# Mutations in an antibody Fv directed at 4,4'-diapophytoene synthase

Target, 4,4'-diapophytoene synthase from Staphylococcus: MNQLERDYNHCHNIMKEHSKTFSYAFDFLDLKRKKAIWAIYAVCRIIDDSIDKYKDLEQLNGIARDLDVIYSDCDYIQAYQSDAAIMNALSNTLNTYSIPKKPFESLIQYVKEDLVLKEMKN

Starting Fv, numbered sequentially along each chain: VH: DVQLQESGPGLVKPSQSLSLTCSVTGYSISSVYYSSWIRQFPGNKLEWMGYIDYKGKTIFNPSLKSRFSITRDTSKNQFFLKLNSVTTEDTATYYCTRERHRISAMDFWGQGTSVTVSS VL: DIQLTQTTSSLSASLGDRVTISCRASQDIDLYLNWYQQKPDGTVKLLIYYDDNLYSGVPSRFTASGSGRDYSLAISNLEQEDIATYFCQQNYDDAQTFGGGTKLEIK

This is the structural model for those sequences.
Amino acid sequence: MNQLERDYNHCHNIMKEHSKTFSYAFDFLDLKRKKAIWAIYAVCRIIDDSIDKYKDLEQLNGIARDLDVIYSDCDYIQAYQSDAAIMNALSNTLNTYSIPKKPFESLIQYVKEDLVLKEMKN
Amino acid sequence: DVQLQESGPGLVKPSQSLSLTCSVTGYSISSVYYSSWIRQFPGNKLEWMGYIDYKGKTIFNPSLKSRFSITRDTSKNQFFLKLNSVTTEDTATYYCTRERHRISAMDFWGQGTSVTVSS
Amino acid sequence: DIQLTQTTSSLSASLGDRVTISCRASQDIDLYLNWYQQKPDGTVKLLIYYDDNLYSGVPSRFTASGSGRDYSLAISNLEQEDIATYFCQQNYDDAQTFGGGTKLEIK
Repeated sequence: MNQLERDYNHCHNIMKEHSKTFSYAFDFLDLKRKKAIWAIYAVCRIIDDSIDKYKDLEQLNGIARDLDVIYSDCDYIQAYQSDAAIMNALSNTLNTYSIPKKPFESLIQYVKEDLVLKEMKN
Repeated sequence: DVQLQESGPGLVKPSQSLSLTCSVTGYSISSVYYSSWIRQFPGNKLEWMGYIDYKGKTIFNPSLKSRFSITRDTSKNQFFLKLNSVTTEDTATYYCTRERHRISAMDFWGQGTSVTVSS
Repeated sequence: DIQLTQTTSSLSASLGDRVTISCRASQDIDLYLNWYQQKPDGTVKLLIYYDDNLYSGVPSRFTASGSGRDYSLAISNLEQEDIATYFCQQNYDDAQTFGGGTKLEIK
């Protein structure tokens, strides 16, 4: 099994761990579309986990930086600031599908703003 | 521009070691790329020999594992093939390649260098 | 080892034709199939990666498809520069393998 397949399996496992029912809903799609969904879901999952479990602003900044690298079509990925398997899988997904960056950026910004508002009320 | 160039002896005697150099320009071998060796036998069959990744980890073709090694010199932007105990069956054209992790394919190949193993 | 079989070793076609080159794997390889062009002078170029993705700078008359064990490369509107040998390659396993090649000649 090559590294890219291991990276996509990591994304698939994240999706299955959070919702087996949701994961089964995509079983009818061709393999490329399923893998793309796994990568997209995994990115959204780690952004959401920053709200719910860890409230880690540095993790959010690392995700944002990694997305900037991937979307700039840069081959220089010596050190991701976040989950390397997820970022590798999304990077490969972008070879096939035009996945807009802005929804990810908006979600990150929403999470950052929520953290700032909670700090201000304390 | 990306270029890979093989160099080394064109003739090697049986039981000796084959050593080849790949000189790379246009990118750094310590970046996200894999550095690979491929050979093409008379009759056009291609065989993947192995790669060294950007961290220095190696993966080899199981058929060659004890005879074959890949090393690199990142300061010179070169990587190397060593094949021990050669026989006439190792006569081939040897290519060095760049493999991009992002696409999982070899997107640049050297020109190839012909190596004959003969007494 | 995963064996790749290109049953057609040689093809002859006319300028402007469409040809299809087949590649069959000895097991399912889950779209991890690439296509390479080797010119008569020995120069090798990547055409298609991960089943059907066209590599940058490759003309759109090159297309590919496949699933499971069966993969194909199609070349439309054949041009003189397409005289070459075409190889499939699997990267499903760490032990990568190539097909035997299909030589394309223009009549």

All structures and changes in binding described here came from prediction, not from measurement.

Trial 1. Light-chain L31→Q, in CDR-L1, was predicted to impair binding. The leucine had rested against target L31 and K32, whereas the glutamine could not be placed with confidence. A polar amide may have been a poor partner for a leucine and the hydrocarbon stem of a lysine, but the uncertain geometry made that explanation tentative. The starting design remained the baseline.

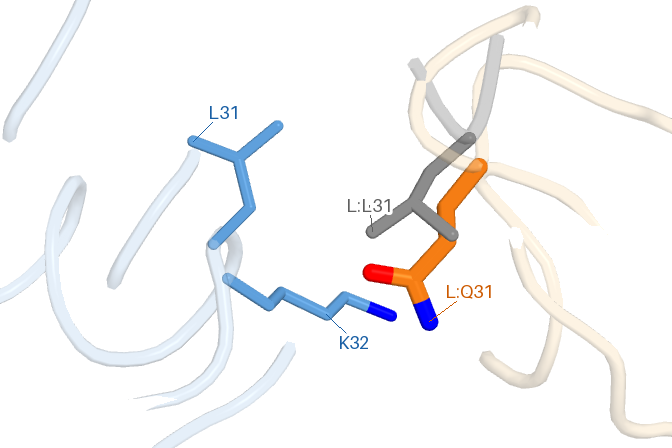
Light-chain L31→Q beside target L31 and K32, with the old side chain in gray, the new one in orange and target residues in blue. These views use one predicted model apiece and draw its polar contacts as dashes; the text follows the consensus of the predictions, so the two can differ.

Trial 2. With heavy-chain R100→S, in CDR-H3, computed binding stayed about level. The arginine had formed a salt bridge with target D75, and the serine found no stable contact. Elsewhere, light-chain D94 gained a salt bridge with target R6. Either this offset the loss or the original ion pair contributed little. The arginine was retained.

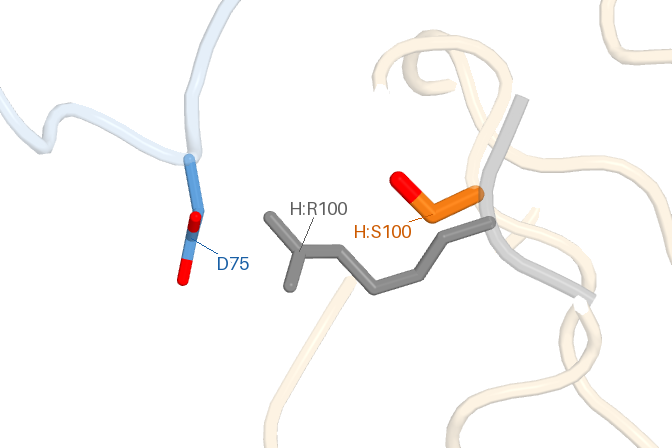
Heavy-chain R100→S, shown with target D75.

Trial 3. Predicted affinity increased with heavy-chain H101→R, also in CDR-H3. The histidine had lain against target Q3 and N88 and hydrogen-bonded to the latter. Arginine kept only the packing with N88 but formed a salt bridge with target D7, probably helped by its greater reach and more dependable positive charge. Next door, heavy-chain R102 shifted its hydrogen bond from the side chain of target S91 to the backbone and added one to N95. This design became the baseline.

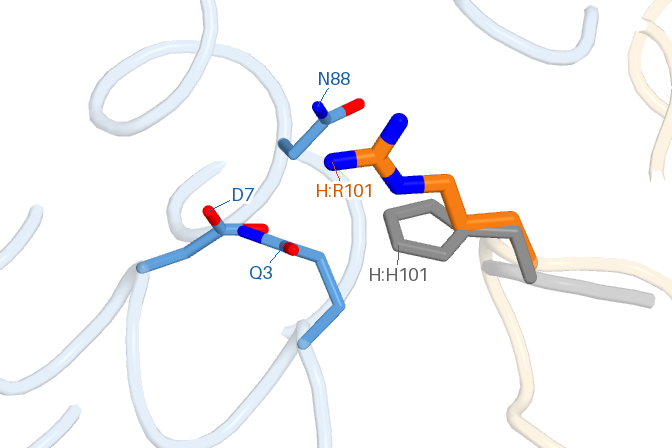
Heavy-chain H101→R among target Q3, D7 and N88.

Trial 4. Light-chain Y32→W, in CDR-L1, made the modelled interaction much stronger. The tyrosine had nestled against target N2, L4 and E5, with hydrogen bonds to the side chain and backbone of E5. Tryptophan gave up the backbone bond, preserved the rest and also reached target Y8. Light-chain N53 and Y92 gained packing against target T96 and E5, respectively. The larger indole ring seemed to cover more of the target's first helix while still offering a hydrogen-bond donor. The mutation was carried forward.

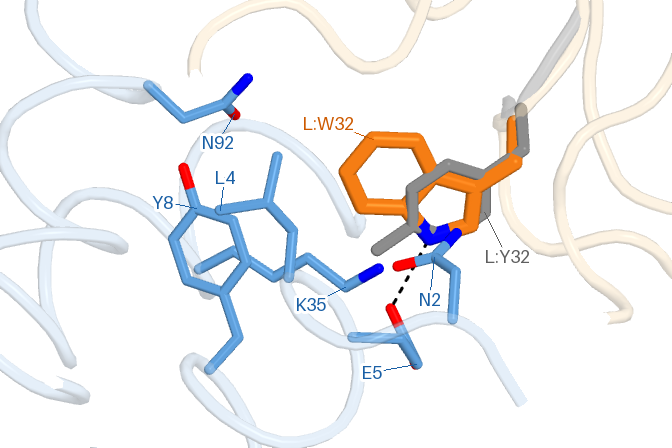
Light-chain Y32→W with target N2, L4, E5, Y8, K35 and N92.

Trial 5. Heavy-chain R102→S, in CDR-H3, was expected to reduce affinity. The arginine had formed a salt bridge with target D73, lain along D73 and S91, and hydrogen-bonded to N95 and the backbone of I70, C74 and S91. Serine retained only the bonds from its own backbone to target N92 and N95. A short hydroxyl side chain apparently could not replace a long, charged one able to donate hydrogen bonds in several directions. The baseline stood.

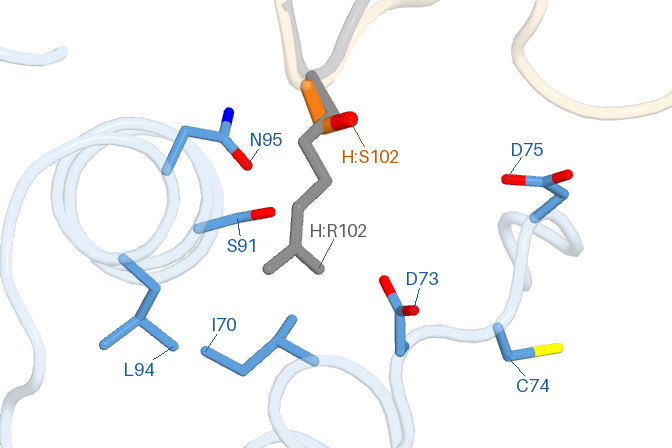
Heavy-chain R102→S amid target I70, D73, C74, D75, S91 and N95.

Trial 6. Light-chain D30→I, in CDR-L1, left predicted affinity essentially unchanged. The aspartate had touched target L31 while sitting close to the like charge of target E5. Isoleucine kept the contact and removed the charge, although light-chain N53 and Y92 lost their packing against target T96 and E5. Relief of the presumed repulsion thus brought no net benefit, and the mutation was not adopted.

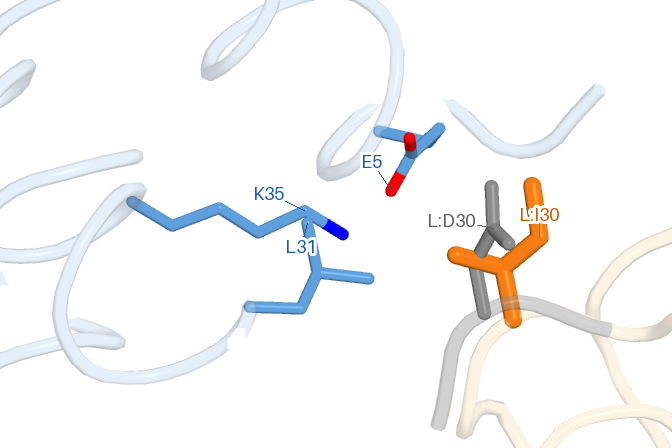
Light-chain D30→I near target E5, L31 and K35.

Trial 7. Computed binding went down with heavy-chain I103→Y, in CDR-H3. The isoleucine had only grazed target N92 and N95, whereas the tyrosine settled against N95. The contacts did not explain why a closer fit fared worse. Isoleucine stayed in the baseline.

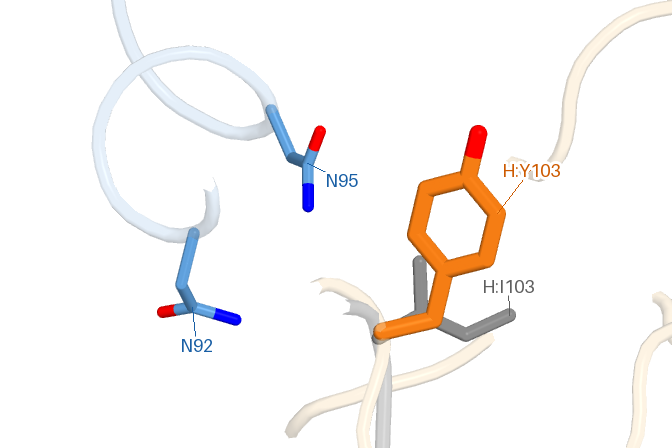
Heavy-chain I103→Y beside target N92 and N95.

Trial 8. Light-chain W32→Q was predicted to impair binding severely. Glutamine still touched and hydrogen-bonded to target E5 but lost the tryptophan's contacts with N2, L4 and Y8. Other losses included the bond from heavy-chain R102 to the target C74 backbone. Since tyrosine, tryptophan and glutamine all bonded to E5, the extent of the aromatic surface was the likelier source of their differences. Tryptophan was kept.

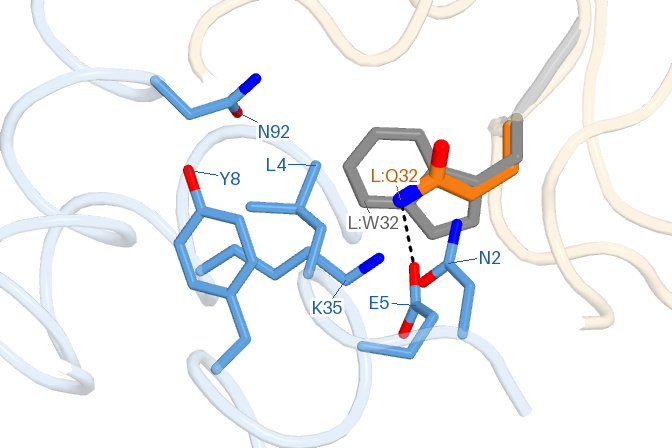
Light-chain W32→Q with target N2, L4, E5, Y8, K35 and N92.

Trial 9. After heavy-chain S104→T, in CDR-H3, the modelled interaction was about as strong as before. Both residues merely brushed target N2 and L4, so the added methyl group apparently found little to engage. The baseline was unaltered.

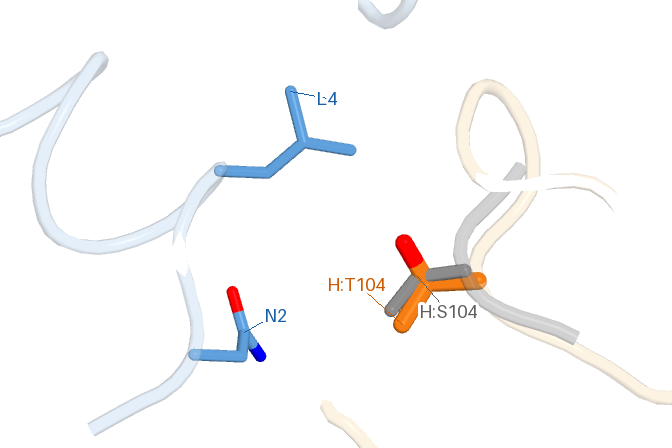
Heavy-chain S104→T near target N2 and L4.

Trial 10. Predicted affinity decreased sharply with light-chain N53→W, in CDR-L2. The asparagine had hydrogen-bonded to target K32 and T96 and fitted against T96. Tryptophan lay against N95 and T96 but made neither bond. Light-chain W32 also lost touch with target Y8, light-chain Y50 with target N92, and heavy-chain R102 with the target C74 backbone. New contacts, including those of light-chain D93 and D94 with target M1 and R6, did not compensate. The bulky ring may have both removed useful polar bonds and shifted the Fv on the target. It was discarded.

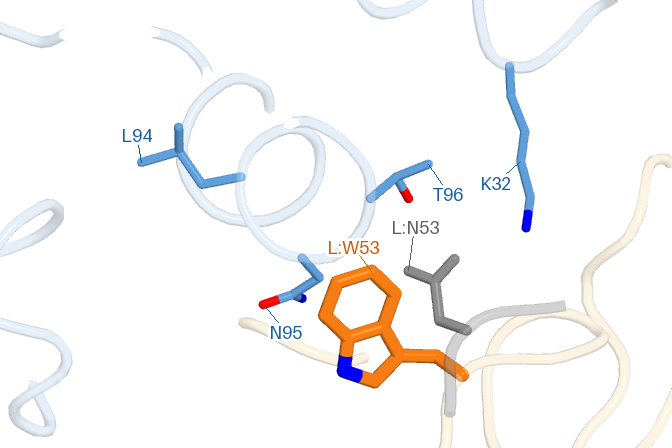
Light-chain N53→W among target K32, L94, N95 and T96.

Trial 11. Heavy-chain S31→R, in CDR-H1, was expected to have little effect on affinity. The serine had made only glancing contact with target I77. Arginine reached target Y76 but formed no salt bridge, which may explain why its charge brought no evident advantage. Serine remained.

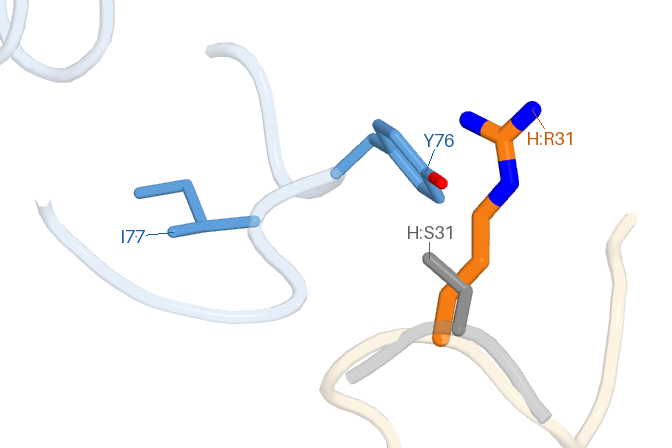
Heavy-chain S31→R beside target Y76 and I77.

Trial 12. The modelled interaction got weaker with heavy-chain R102→T. Threonine touched target I77 and kept a backbone hydrogen bond to N92, but the salt bridge with D73 and the rest of the arginine's network disappeared. New contacts from heavy-chain Y33 to target D75 and Y76 did not make up the difference. As with serine, a short neutral side chain seemed unable to span this site, and the baseline kept its arginine.

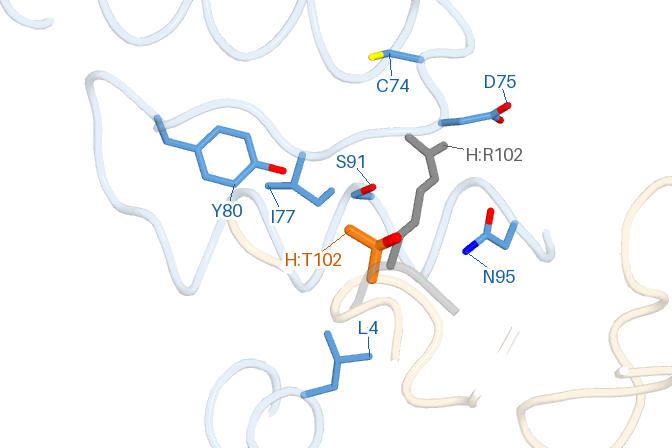
Heavy-chain R102→T with target C74, D75, I77, Y80, S91 and N95.

Trial 13. Light-chain D30→R was predicted to improve binding. Where the aspartate had faced target E5 with a like charge, arginine lay against it and formed a salt bridge. It preserved the contact with target L31, and its backbone hydrogen-bonded to target K35, although that lysine's positive charge was now close by. Because neutral isoleucine had made no difference, the gain probably came from these new attractions more than from removal of the acid. This design became the baseline.

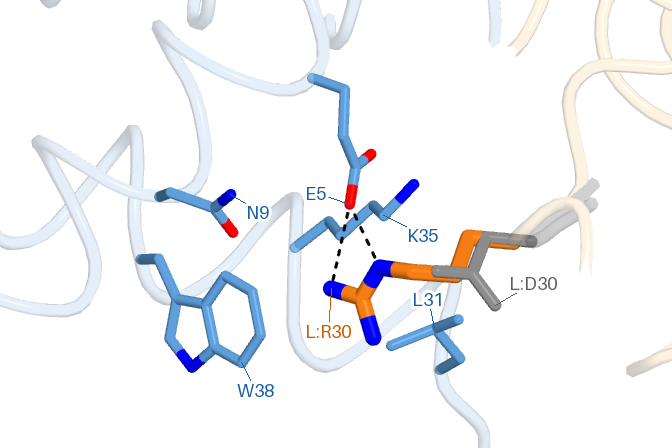
Light-chain D30→R among target E5, N9, L31, K35 and W38.

Trial 14. With light-chain L31→F, computed binding went down. Like leucine, phenylalanine rested against target L31 and K32, but the surrounding contacts changed. Light-chain Y50 and N53 lost their hydrogen bonds to target K32, and Y50 also parted from target N92, while light-chain D51 gained packing and a salt bridge with K32. Together with the glutamine result, this suggested that the position needed leucine's size and shape as well as its nonpolar character. Leucine was retained.

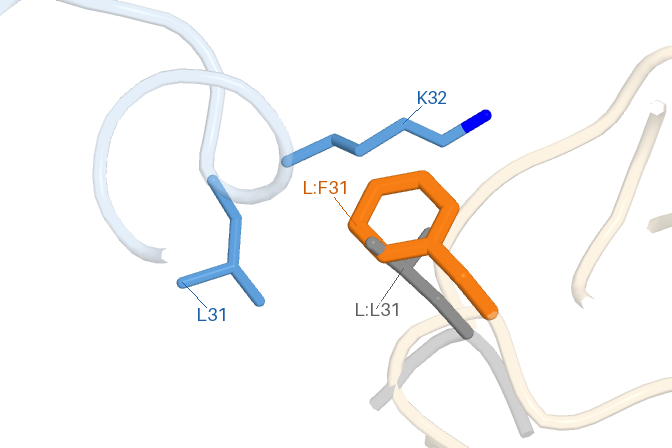
Light-chain L31→F beside target L31 and K32.

The best design was the baseline from trial 13, combining heavy-chain H101→R with light-chain Y32→W + D30→R. Its predicted binding was far stronger than that of the starting design, and its interface was modelled with confidence.

Final Fv: VH: DVQLQESGPGLVKPSQSLSLTCSVTGYSISSVYYSSWIRQFPGNKLEWMGYIDYKGKTIFNPSLKSRFSITRDTSKNQFFLKLNSVTTEDTATYYCTRERRRISAMDFWGQGTSVTVSS VL: DIQLTQTTSSLSASLGDRVTISCRASQDIRLWLNWYQQKPDGTVKLLIYYDDNLYSGVPSRFTASGSGRDYSLAISNLEQEDIATYFCQQNYDDAQTFGGGTKLEIK

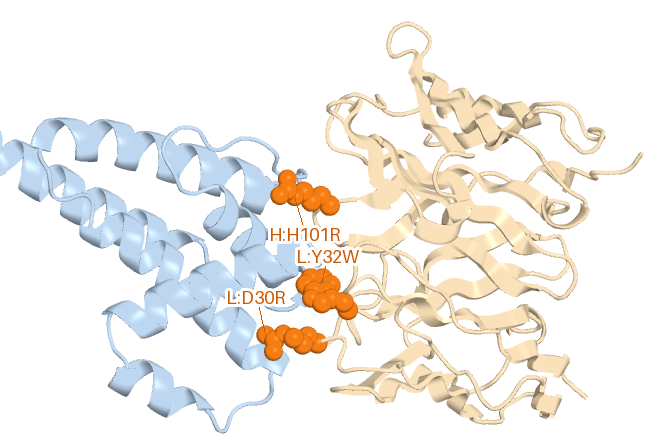
The whole final complex, with the target in pale blue, the Fv in pale orange and the side chains that differ from the start as orange spheres.

Against this target, the predictions favored a large aromatic residue at light-chain 32, tryptophan above tyrosine, covering target N2, L4, E5 and Y8. They also favored arginines that could reach acidic residues: light-chain R30 for target E5, and heavy-chain R102 for target D73 and the nearby backbone. Arginine was preferred at heavy-chain 101 too, although its bridge to target D7 was not among the final model's contacts. Around target K32, they favored leucine at light-chain 31 and a compact hydrogen-bonding asparagine at light-chain 53, alongside the untested light-chain Y50 and D52.

The substitutions at heavy-chain 31, 100 and 104 made little predicted difference. The changes to avoid, by these predictions, were glutamine at light-chain 31 or 32, short side chains at heavy-chain 102, and added aromatic bulk at light-chain 31, light-chain 53 or heavy-chain 103.